A minibinder against a bacterial single-stranded DNA-binding protein

The binder covered a stretch of β-strands and adjoining loops on the single-stranded DNA-binding protein of Betaproteobacteria. This surface mixed aromatic and aliphatic side chains with arginines and lysines, and one of its strands carried several acidic residues.

Target sequence: MAASVNEVRLIGNIGRTPELNYLPSGMPVVDLSVATTSRRKEKETGDRLEKTQWHRVVFYGNTALAVAEYATKSRQVYIEGEIDYDSYEKSGVTHYVTKIFGRSFQLLGPTPAAARGEAPAGGYDQGDDIPG

Starting binder, 64 residues: GSEPLNERFAEELKERFREKVKDVGILKKGFLLVILKEKSPPPFLPIKGMSREQAVRMVERALQ

Computed backbone of the complex, before any changes:
């Protein structure tokens, strides 16, 4: 039995508020557009280069219901899923499309202001203590 | 048999929604890719097993 791994993890921002749909079987389905932005510095010029990529993520079932209930445009999201490749033909030309089958999502809420006096948290400094 | 959701249907969708839609692709694995005239992510709609009318309604909702 051959083993393989097909796993995608993204943190990005939702491009538009998703709409819940149902297949004829009654299966809930939602598509989510997620933007990721990467930055790098070009060694020779020092210029900062930015690249934004859009990802197509599809959720089914209970996860689709949760996405439809809670996800809104611009919200930051963490997604786990697997990559899938598809295509269509038009006028003799094959067009290739990449999509992600989403397995889970988690909305990343606005980071609470790191304000002095936030009592029980003892004040935020640098680190990994970011509420989702 | 059943009426296929094919390239001709994609052209009908494109024409019906020409105000917002630049192009439509029907993916081999049962998804509809709707490319918009505005710069925004294309809707990616699962259409497997749907009638033409069901697919049209799904596109209408996605364009609202």
């Amino acid at each position: 039995m051959a083993a393989s791994v097909n796993e995608v993890r993204l943190i990005g921002n939702i491009g538009r508020t998703p709409e819940l749909n149902y297949l004829p079987s009654g299966m809930p389905v939602v598509d989510l557009s997620v933007a990721t932005t990467s930055r790098r510095k070009e060694k020779e010029t020092g210029d900062r280069l930015e690249k934004t990529q859009w990802h197509r993520v599809v959720f089914y079932g209970n996860t689709a219901l949760a996405v439809a209930e809670y996800a809104t445009k611009s919200r930051q999201v963490y997604i786990e899923g697997e990559i899938d490749y598809d295509s269509y033909e038009k006028s003799g030309v094959t067009h290739y499309v990449t999509k992600i089958f989403g397995r889970s999502f988690q909305l990343l809420g606005p980071t609470p202001a790191a304000a002095r006096g936030e009592a029980p948290a003892g004040g935020y400094d640098q680190g990994d203590d970011i509420p989702g | 048999g059943s009426e296929p959701l094919n390239e001709r249907f994609a052209e009908e969708l494109k024409e019906r929604f020409r105000e917002k839609v630049k192009d439509v692709g029907i993916l081999k694995k049962g998804f509809l890719l709707v490319i918009l005239k505005e710069k925004s992510p294309p809707p990616f709609l699962p259409i497997k097993g749907m009638s033409r009318e069901q697919a049209v309604r799904m596109v209408e909702r996605a364009l609202q």

All structures and outcomes described here were computed predictions, and none was tested by experiment. Each mutant was made from the best design so far, called the incumbent.

The first mutant carried P42Y in the binder's third strand, where proline only grazed the target's R16 and R56. Under P42Y, predicted binding was essentially unaffected, and the starting design stayed. The tyrosine rested against R56, but binder P41 lost its backbone hydrogen bond to R16, so gain and loss may have cancelled.

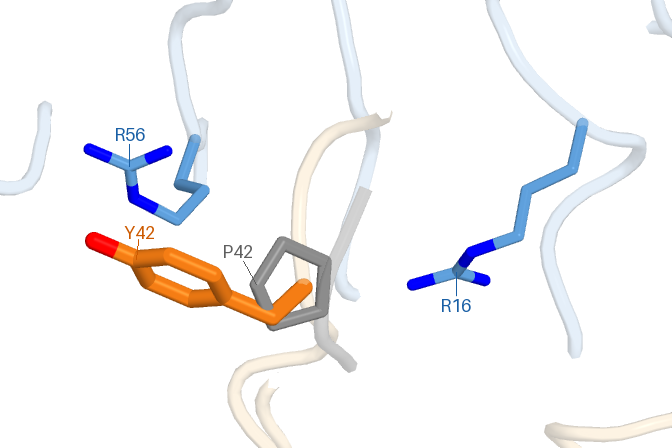
P42Y beside target R16 and R56, with the old side chain gray, the new one orange and target residues blue. Here and below, any dashes link polar atoms that lie close in one sampled model; the text follows the consensus of the predictions, so the two can differ.

The next mutant combined P43W, at a third-strand proline lying against target R16, with Q54F, at a second-helix glutamine that brushed target P24. For this variant, the predicted strength of binding shrank. It could not be placed reliably on the target, and the effects of the two bulky replacements could not be separated.

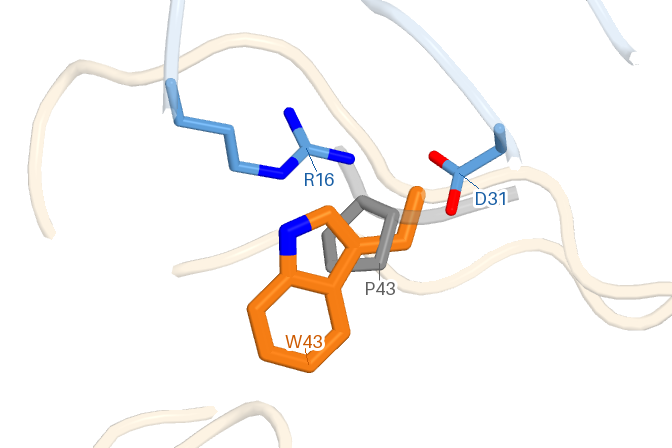
P43W superimposed on the incumbent's pose, with target R16 and D31.

F44G removed a third-strand ring that lay against target R56, V58, V97 and K99, at a residue whose backbone hydrogen-bonded to target D31. The mutant was predicted to be probably looser than the incumbent. No dependable bound arrangement emerged. Glycine presumably gave up the nonpolar packing and made the strand more flexible.

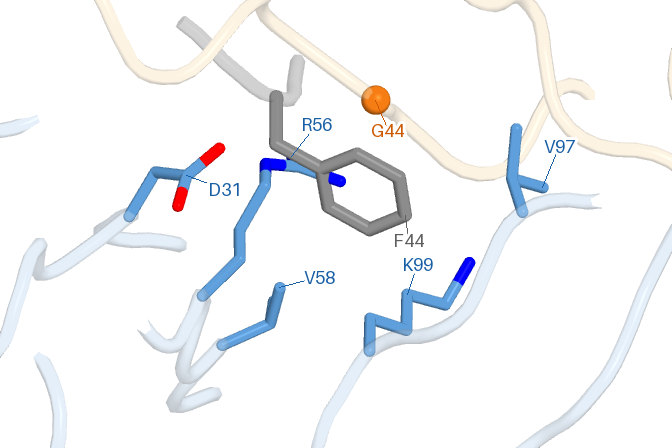
F44G among target D31, R56, V58, V97 and K99.

V24N, P42I and G49A came together. The backbone of first-strand V24 had hydrogen-bonded to target K90, while P42 had skimmed target R16 and R56, and G49 target P24. These changes within the binding region disfavored binding in the prediction. The complex was too uncertain for its contacts to implicate any one of them.

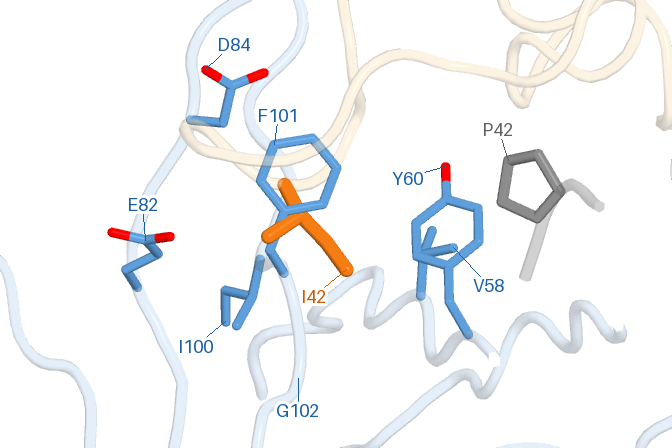
P42I overlaid on the incumbent's pose, with target residues including V58, Y60, D84 and F101.

K29F replaced a loop lysine that formed a salt bridge with target D84, hydrogen-bonded to the backbone of Y85, and met D86 through both packing and a backbone hydrogen bond. Under K29F, modelled binding was worse. The mutant had no well-defined position, plausibly because a phenyl ring offered this acidic patch neither a positive charge nor a hydrogen-bond donor.

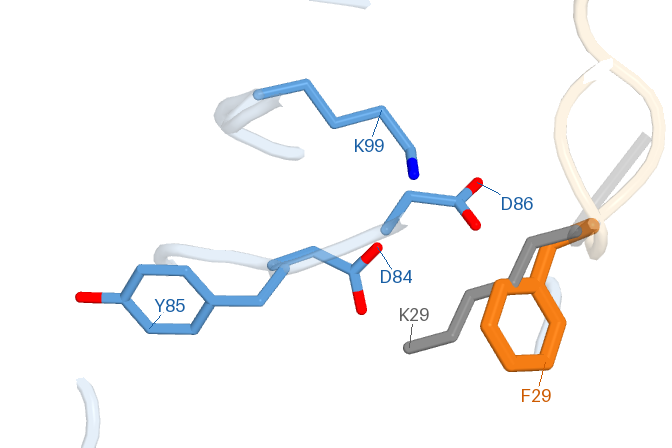
K29F with target D84, Y85, D86 and K99.

F31E was paired with P43W. In the second strand, F31 had nestled against target V58, K99 and F101, while P43 had touched target R16. For this pair, the computed strength of binding fell. No trustworthy complex resulted. Placing a carboxylate against valine and phenylalanine was a likely cost, although the tryptophan could also have contributed.

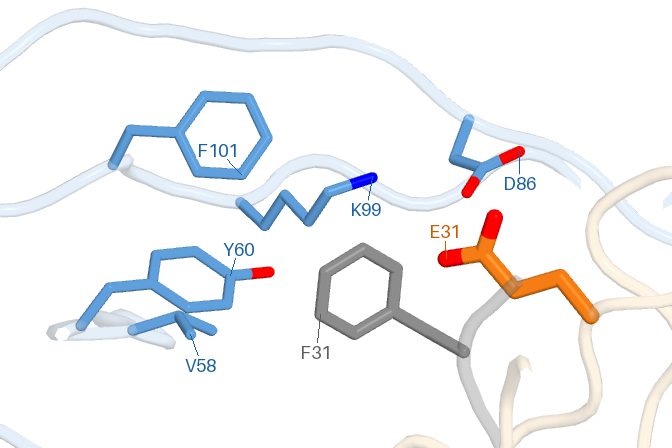
F31E superimposed on the incumbent's pose, near target V58, K99 and F101.

G49A was then made alone, at the loop glycine that lay just within reach of target P24. The prediction marked it as probably looser than the incumbent. With no reliable placement, contacts did not explain the result, though the loop may have needed a backbone shape that glycine adopts more easily. This change could have sufficed to weaken the earlier triple mutant.

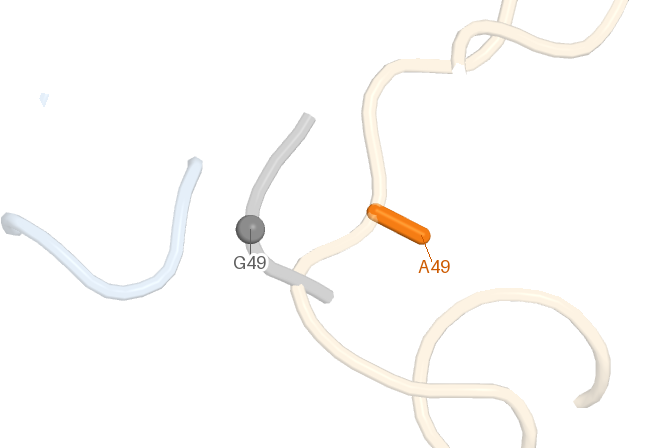
G49A overlaid on the incumbent's pose, with no target residue near enough to draw.

F44I exchanged the ring lying against target R56, V58, V97 and K99 for a smaller, branched side chain. This change within the binding region favored predicted binding, and the mutant became the incumbent. Isoleucine kept the backbone hydrogen bond to target D31 and the packing against R56 and K99, while binder L27 lost touch with target S87. Reduced contact did not explain a gain. Perhaps isoleucine's preference for β-strands steadied the backbone while retaining the nonpolar bulk that glycine lacked.

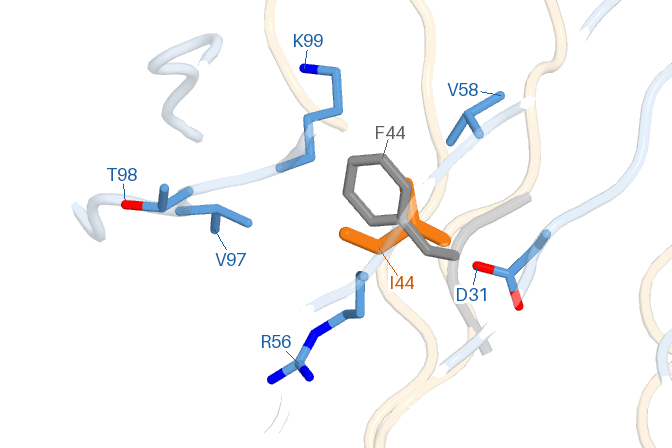
F44I among target D31, R56, V58, V97 and K99.

P43F altered the neighboring proline, which rested on target R16. Under P43F, predicted binding was far better, and the change was carried forward with I44. The phenylalanine also lay against R16, while binder P46 gained contact with target Y60 and binder R61 with target E19. An aromatic face suits arginine's flat, charged group, and removing proline may have relaxed the strand. Tryptophan could have been too large here, but it had appeared only alongside other changes.

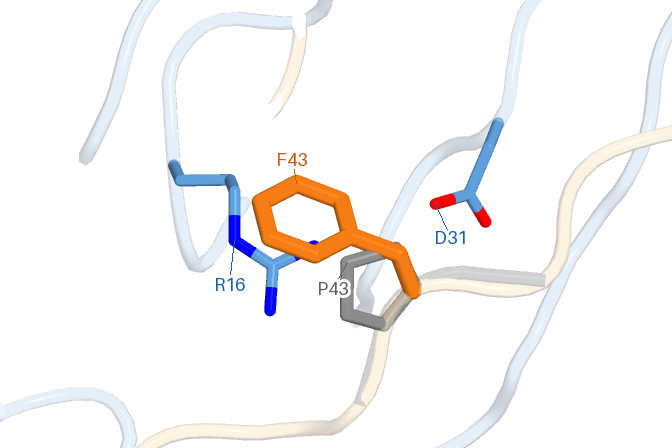
P43F beside target R16 and D31.

Another mutant joined K28R, F43Y and I44T. Loop residue K28 had made backbone hydrogen bonds with target D86 and S87 and a salt bridge with E89. F43 had covered target R16, and I44 had engaged target D31, R56 and K99. For this variant, the expected strength of binding shrank sharply. It had no convincing bound position. Adding hydroxyl groups at adjacent packing positions may have hurt, but the arginine could not be excluded.

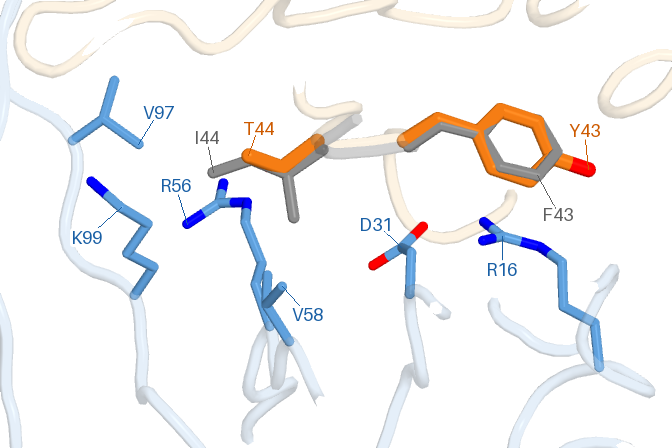
I44T and F43Y superimposed on the incumbent's pose, with target R16, D31, R56 and K99.

G25A, L33D and P42F changed one residue in each binder strand. In the incumbent, G25 grazed target Y88, L33 leaned on that same tyrosine, and P42 scarcely reached target R16 and R56. The mutant was predicted to be probably tighter than the incumbent, and all three changes were kept.

A25 now pressed against Y88, D33 formed a salt bridge with R56, and F42 spread across target S33, W54, H55 and R56. Binder S40 picked up target G15, S33 and W54, whereas binder P41 let go of R16 and S33, and P46 of Y60. Charge pairing and broader packing were both plausible benefits, but neither was isolated, and tyrosine alone at position 42 had brought no gain.

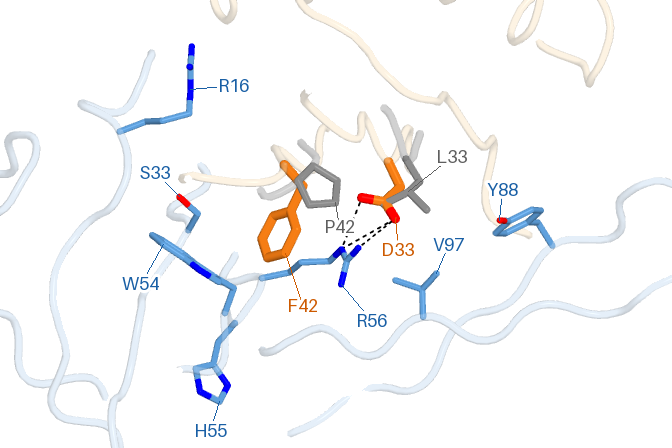
P42F and L33D with target S33, W54, H55, R56 and Y88.

L27I moved the branch point of a first-strand side chain that sat against target D86, Y88 and V97. This change within the binding region strongly disfavored modelled binding. Isoleucine touched the same residues, and binder E7 gained contact with target K90, but binder K28 lost its backbone hydrogen bond to D86 and I44 left target K99. Branching nearer the main chain probably disturbed the fit of the adjoining backbone.

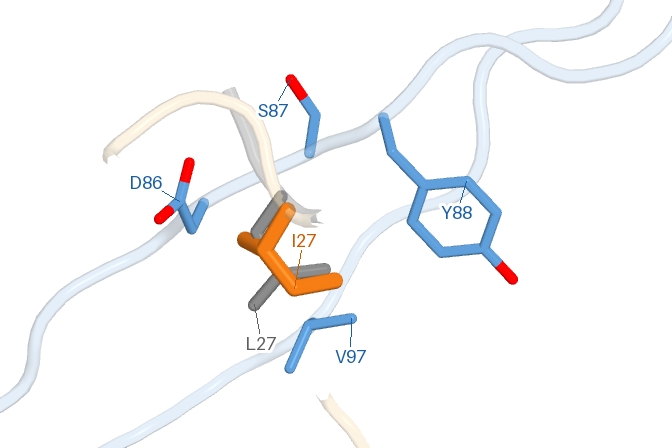
L27I against target D86, S87, Y88 and V97.

L27I was also combined with S40W, at a loop serine that touched target G15 and W54 and hydrogen-bonded to target S33. Under the two changes, predicted binding was far worse. Tryptophan reached target R16 but gave up the hydrogen bond. The losses at binder K28 and I44 recurred, suggesting that L27I was enough to account for the outcome.

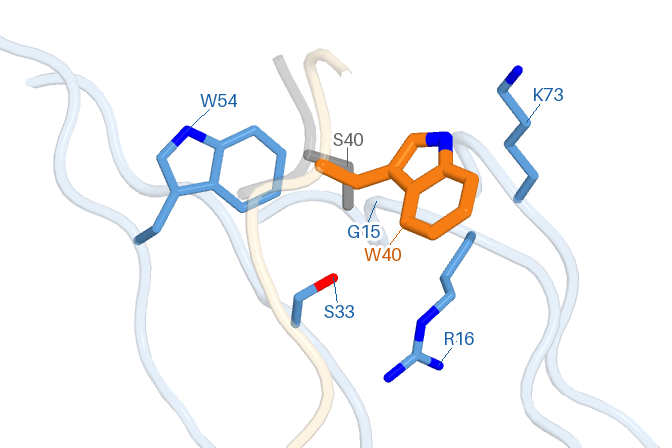
S40W with target G15, R16, S33 and W54.

S2Y and D33L changed a loop serine with no lasting target contact and the aspartate paired with target R56. For this mutant, the computed strength of binding dropped steeply. No reliable complex was obtained. Loss of the salt bridge was the likelier cause, although earlier incumbents had accommodated leucine, so the surrounding changes or S2Y may also have mattered.

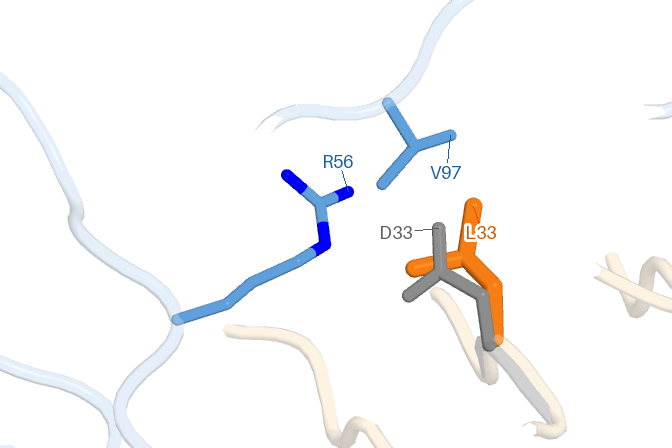
D33L overlaid on the incumbent's pose, beside target R56 and V97.

E38D and R61N shortened two side chains. Loop residue E38 had brushed target R16, while R61, in the second helix, had a salt bridge with target E19 and a hydrogen bond to N21. The prediction flagged the pair as probably tighter than the incumbent, which it replaced.

D38 made no persistent contact, but N61 lay against N21 and hydrogen-bonded to it and to the backbone of target L20. Binder P46 regained target Y60, and binder K14 no longer sat near the like charge of target K90. Binder D23 lost its salt bridge to K90, and F31 its contact with target V58. A short amide may have fitted this edge more closely, though neither change was tried alone.

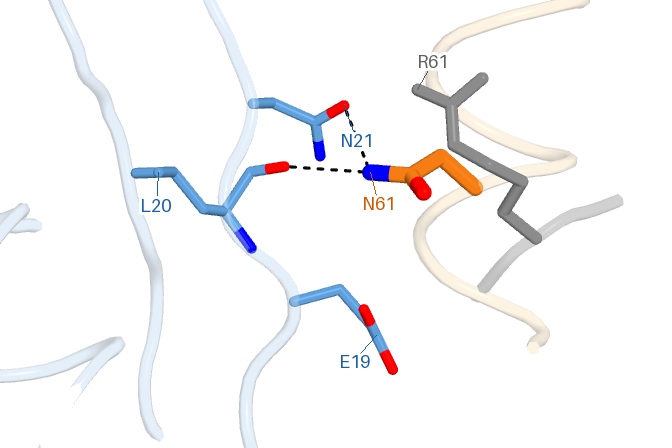
R61N with target E19, L20 and N21.

E19P, K39H and M58E followed. The binder's own E19 had no stable contact with the target, K39 skimmed target W54, and M58, in the second helix, rested on target N21. Together these changes strongly disfavored predicted binding. P19 stayed out of contact and H39 still skimmed W54, but E58 lay near the target's E19 and the binder shifted. Among other rearrangements, binder F31 traded target K99 and F101 for V58. Repulsion between the glutamates was a reasonable explanation, as was backbone strain from the proline.

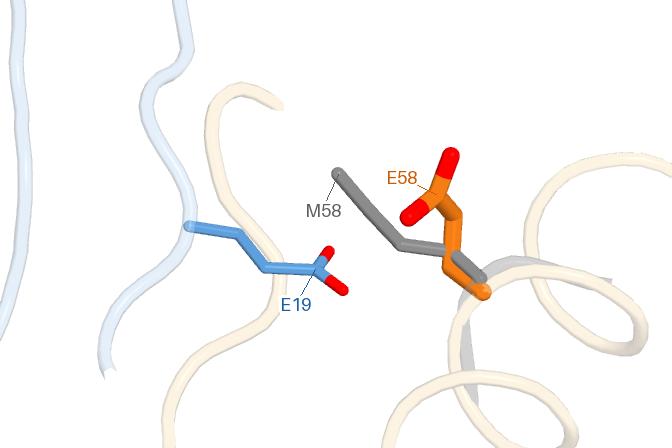
M58E near target E19, with the earlier binder superimposed on the new pose.

D23Q removed the charge of a first-strand aspartate that by then only grazed target K90. Under D23Q, modelled binding was worse. The glutamine gained a hydrogen bond to target Y88, so the contacts did not explain the decline. A longer-range attraction to K90 may have been lost.

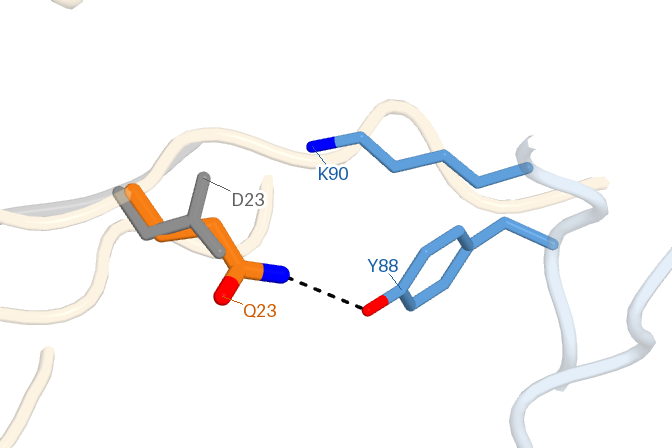
D23Q beside target Y88 and K90.

L36V and M58L altered a second-strand leucine at the fringe of target R16 and the methionine lying on target N21. For this variant, the predicted strength of binding persisted, and the incumbent stayed. Both replacements kept those contacts. Elsewhere, gains such as a restored salt bridge from binder D23 to target K90 may have balanced losses such as the hydrogen bonds of binder N61.

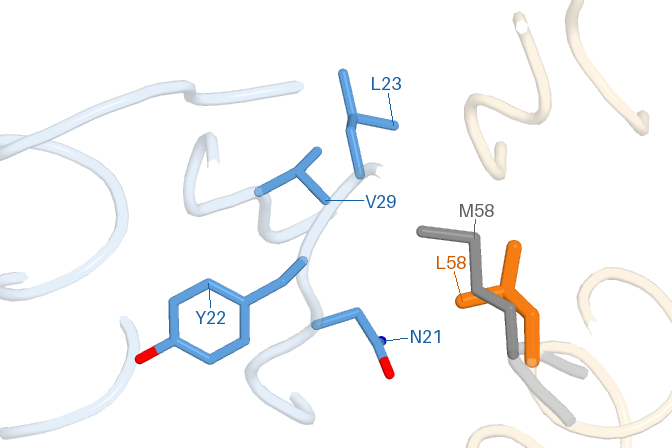
M58L with target N21, Y22, L23 and V29.

E7G and P46E replaced a first-helix glutamate that lightly touched target K90 and a third-strand proline seated against target L23, V29 and Y60. The mutant was predicted to be probably much looser than the incumbent. G7 made no steady contact, and E46 kept L23 and hydrogen-bonded to Y60 but left V29. The binder shifted, and its I44 lost the backbone hydrogen bond to target D31. A charge probably suited this nonpolar patch poorly, although glycine could also have weakened the helix.

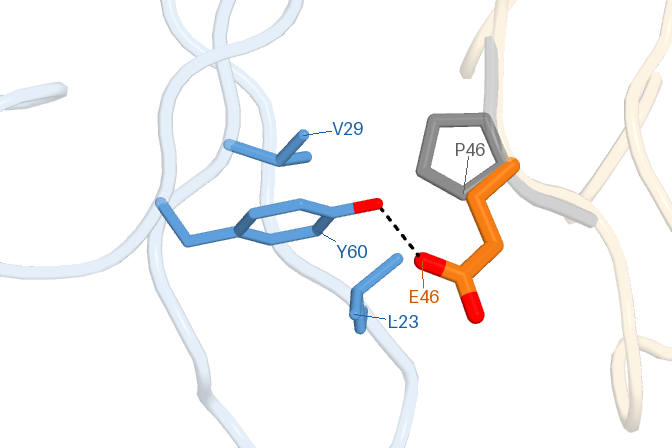
P46E against target L23, V29 and Y60.

The best design overall carried G25A, L33D, E38D, P42F, P43F, F44I and R61N. It was predicted to bind far better than the starting design, and its interface was modelled with confidence.

Final sequence: GSEPLNERFAEELKERFREKVKDVAILKKGFLDVILKDKSPFFILPIKGMSREQAVRMVENALQ

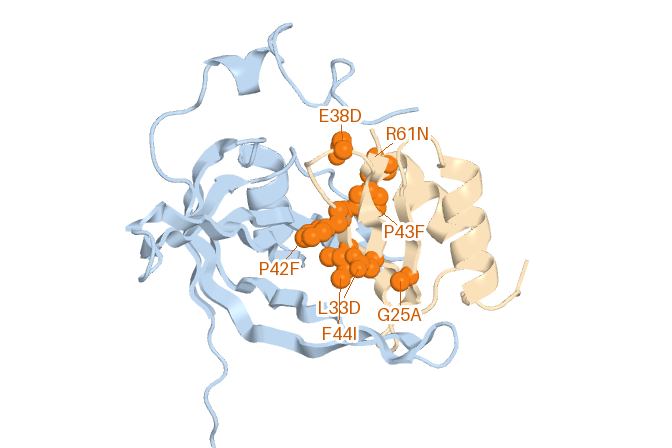
The whole final complex, with the target pale blue, the binder pale orange and side chains that differ from the start as orange spheres.

The predictions favored a binder whose third strand presented nonpolar side chains to the target's R16, R56 and K99. The clearest evidence was for phenylalanine at binder position 43 and isoleucine at 44, each of which helped as a single change. Single changes also supported keeping the binder's L27 against target Y88 and V97, K29 beside target D84 and D86, aspartate at 23 and glycine at 49. Support came only from combined changes for an aspartate at 33 facing target R56, phenylalanine at 42 beside target W54, alanine at 25 against target Y88, asparagine at 61 beside target L20 and N21, and retention of the binder's nonpolar F31 and P46.

The predictions argued against isoleucine at binder position 27, a ring in place of the lysine at 29, glycine at 44, alanine at 49 and glutamine at 23. Less directly, they discouraged glutamate at 31, 46 or 58, tryptophan at 43, and hydroxyl groups at 43 and 44. On the whole they favored matched charges and close nonpolar packing that preserved the binder's backbone hydrogen bonds to target D31 and D86.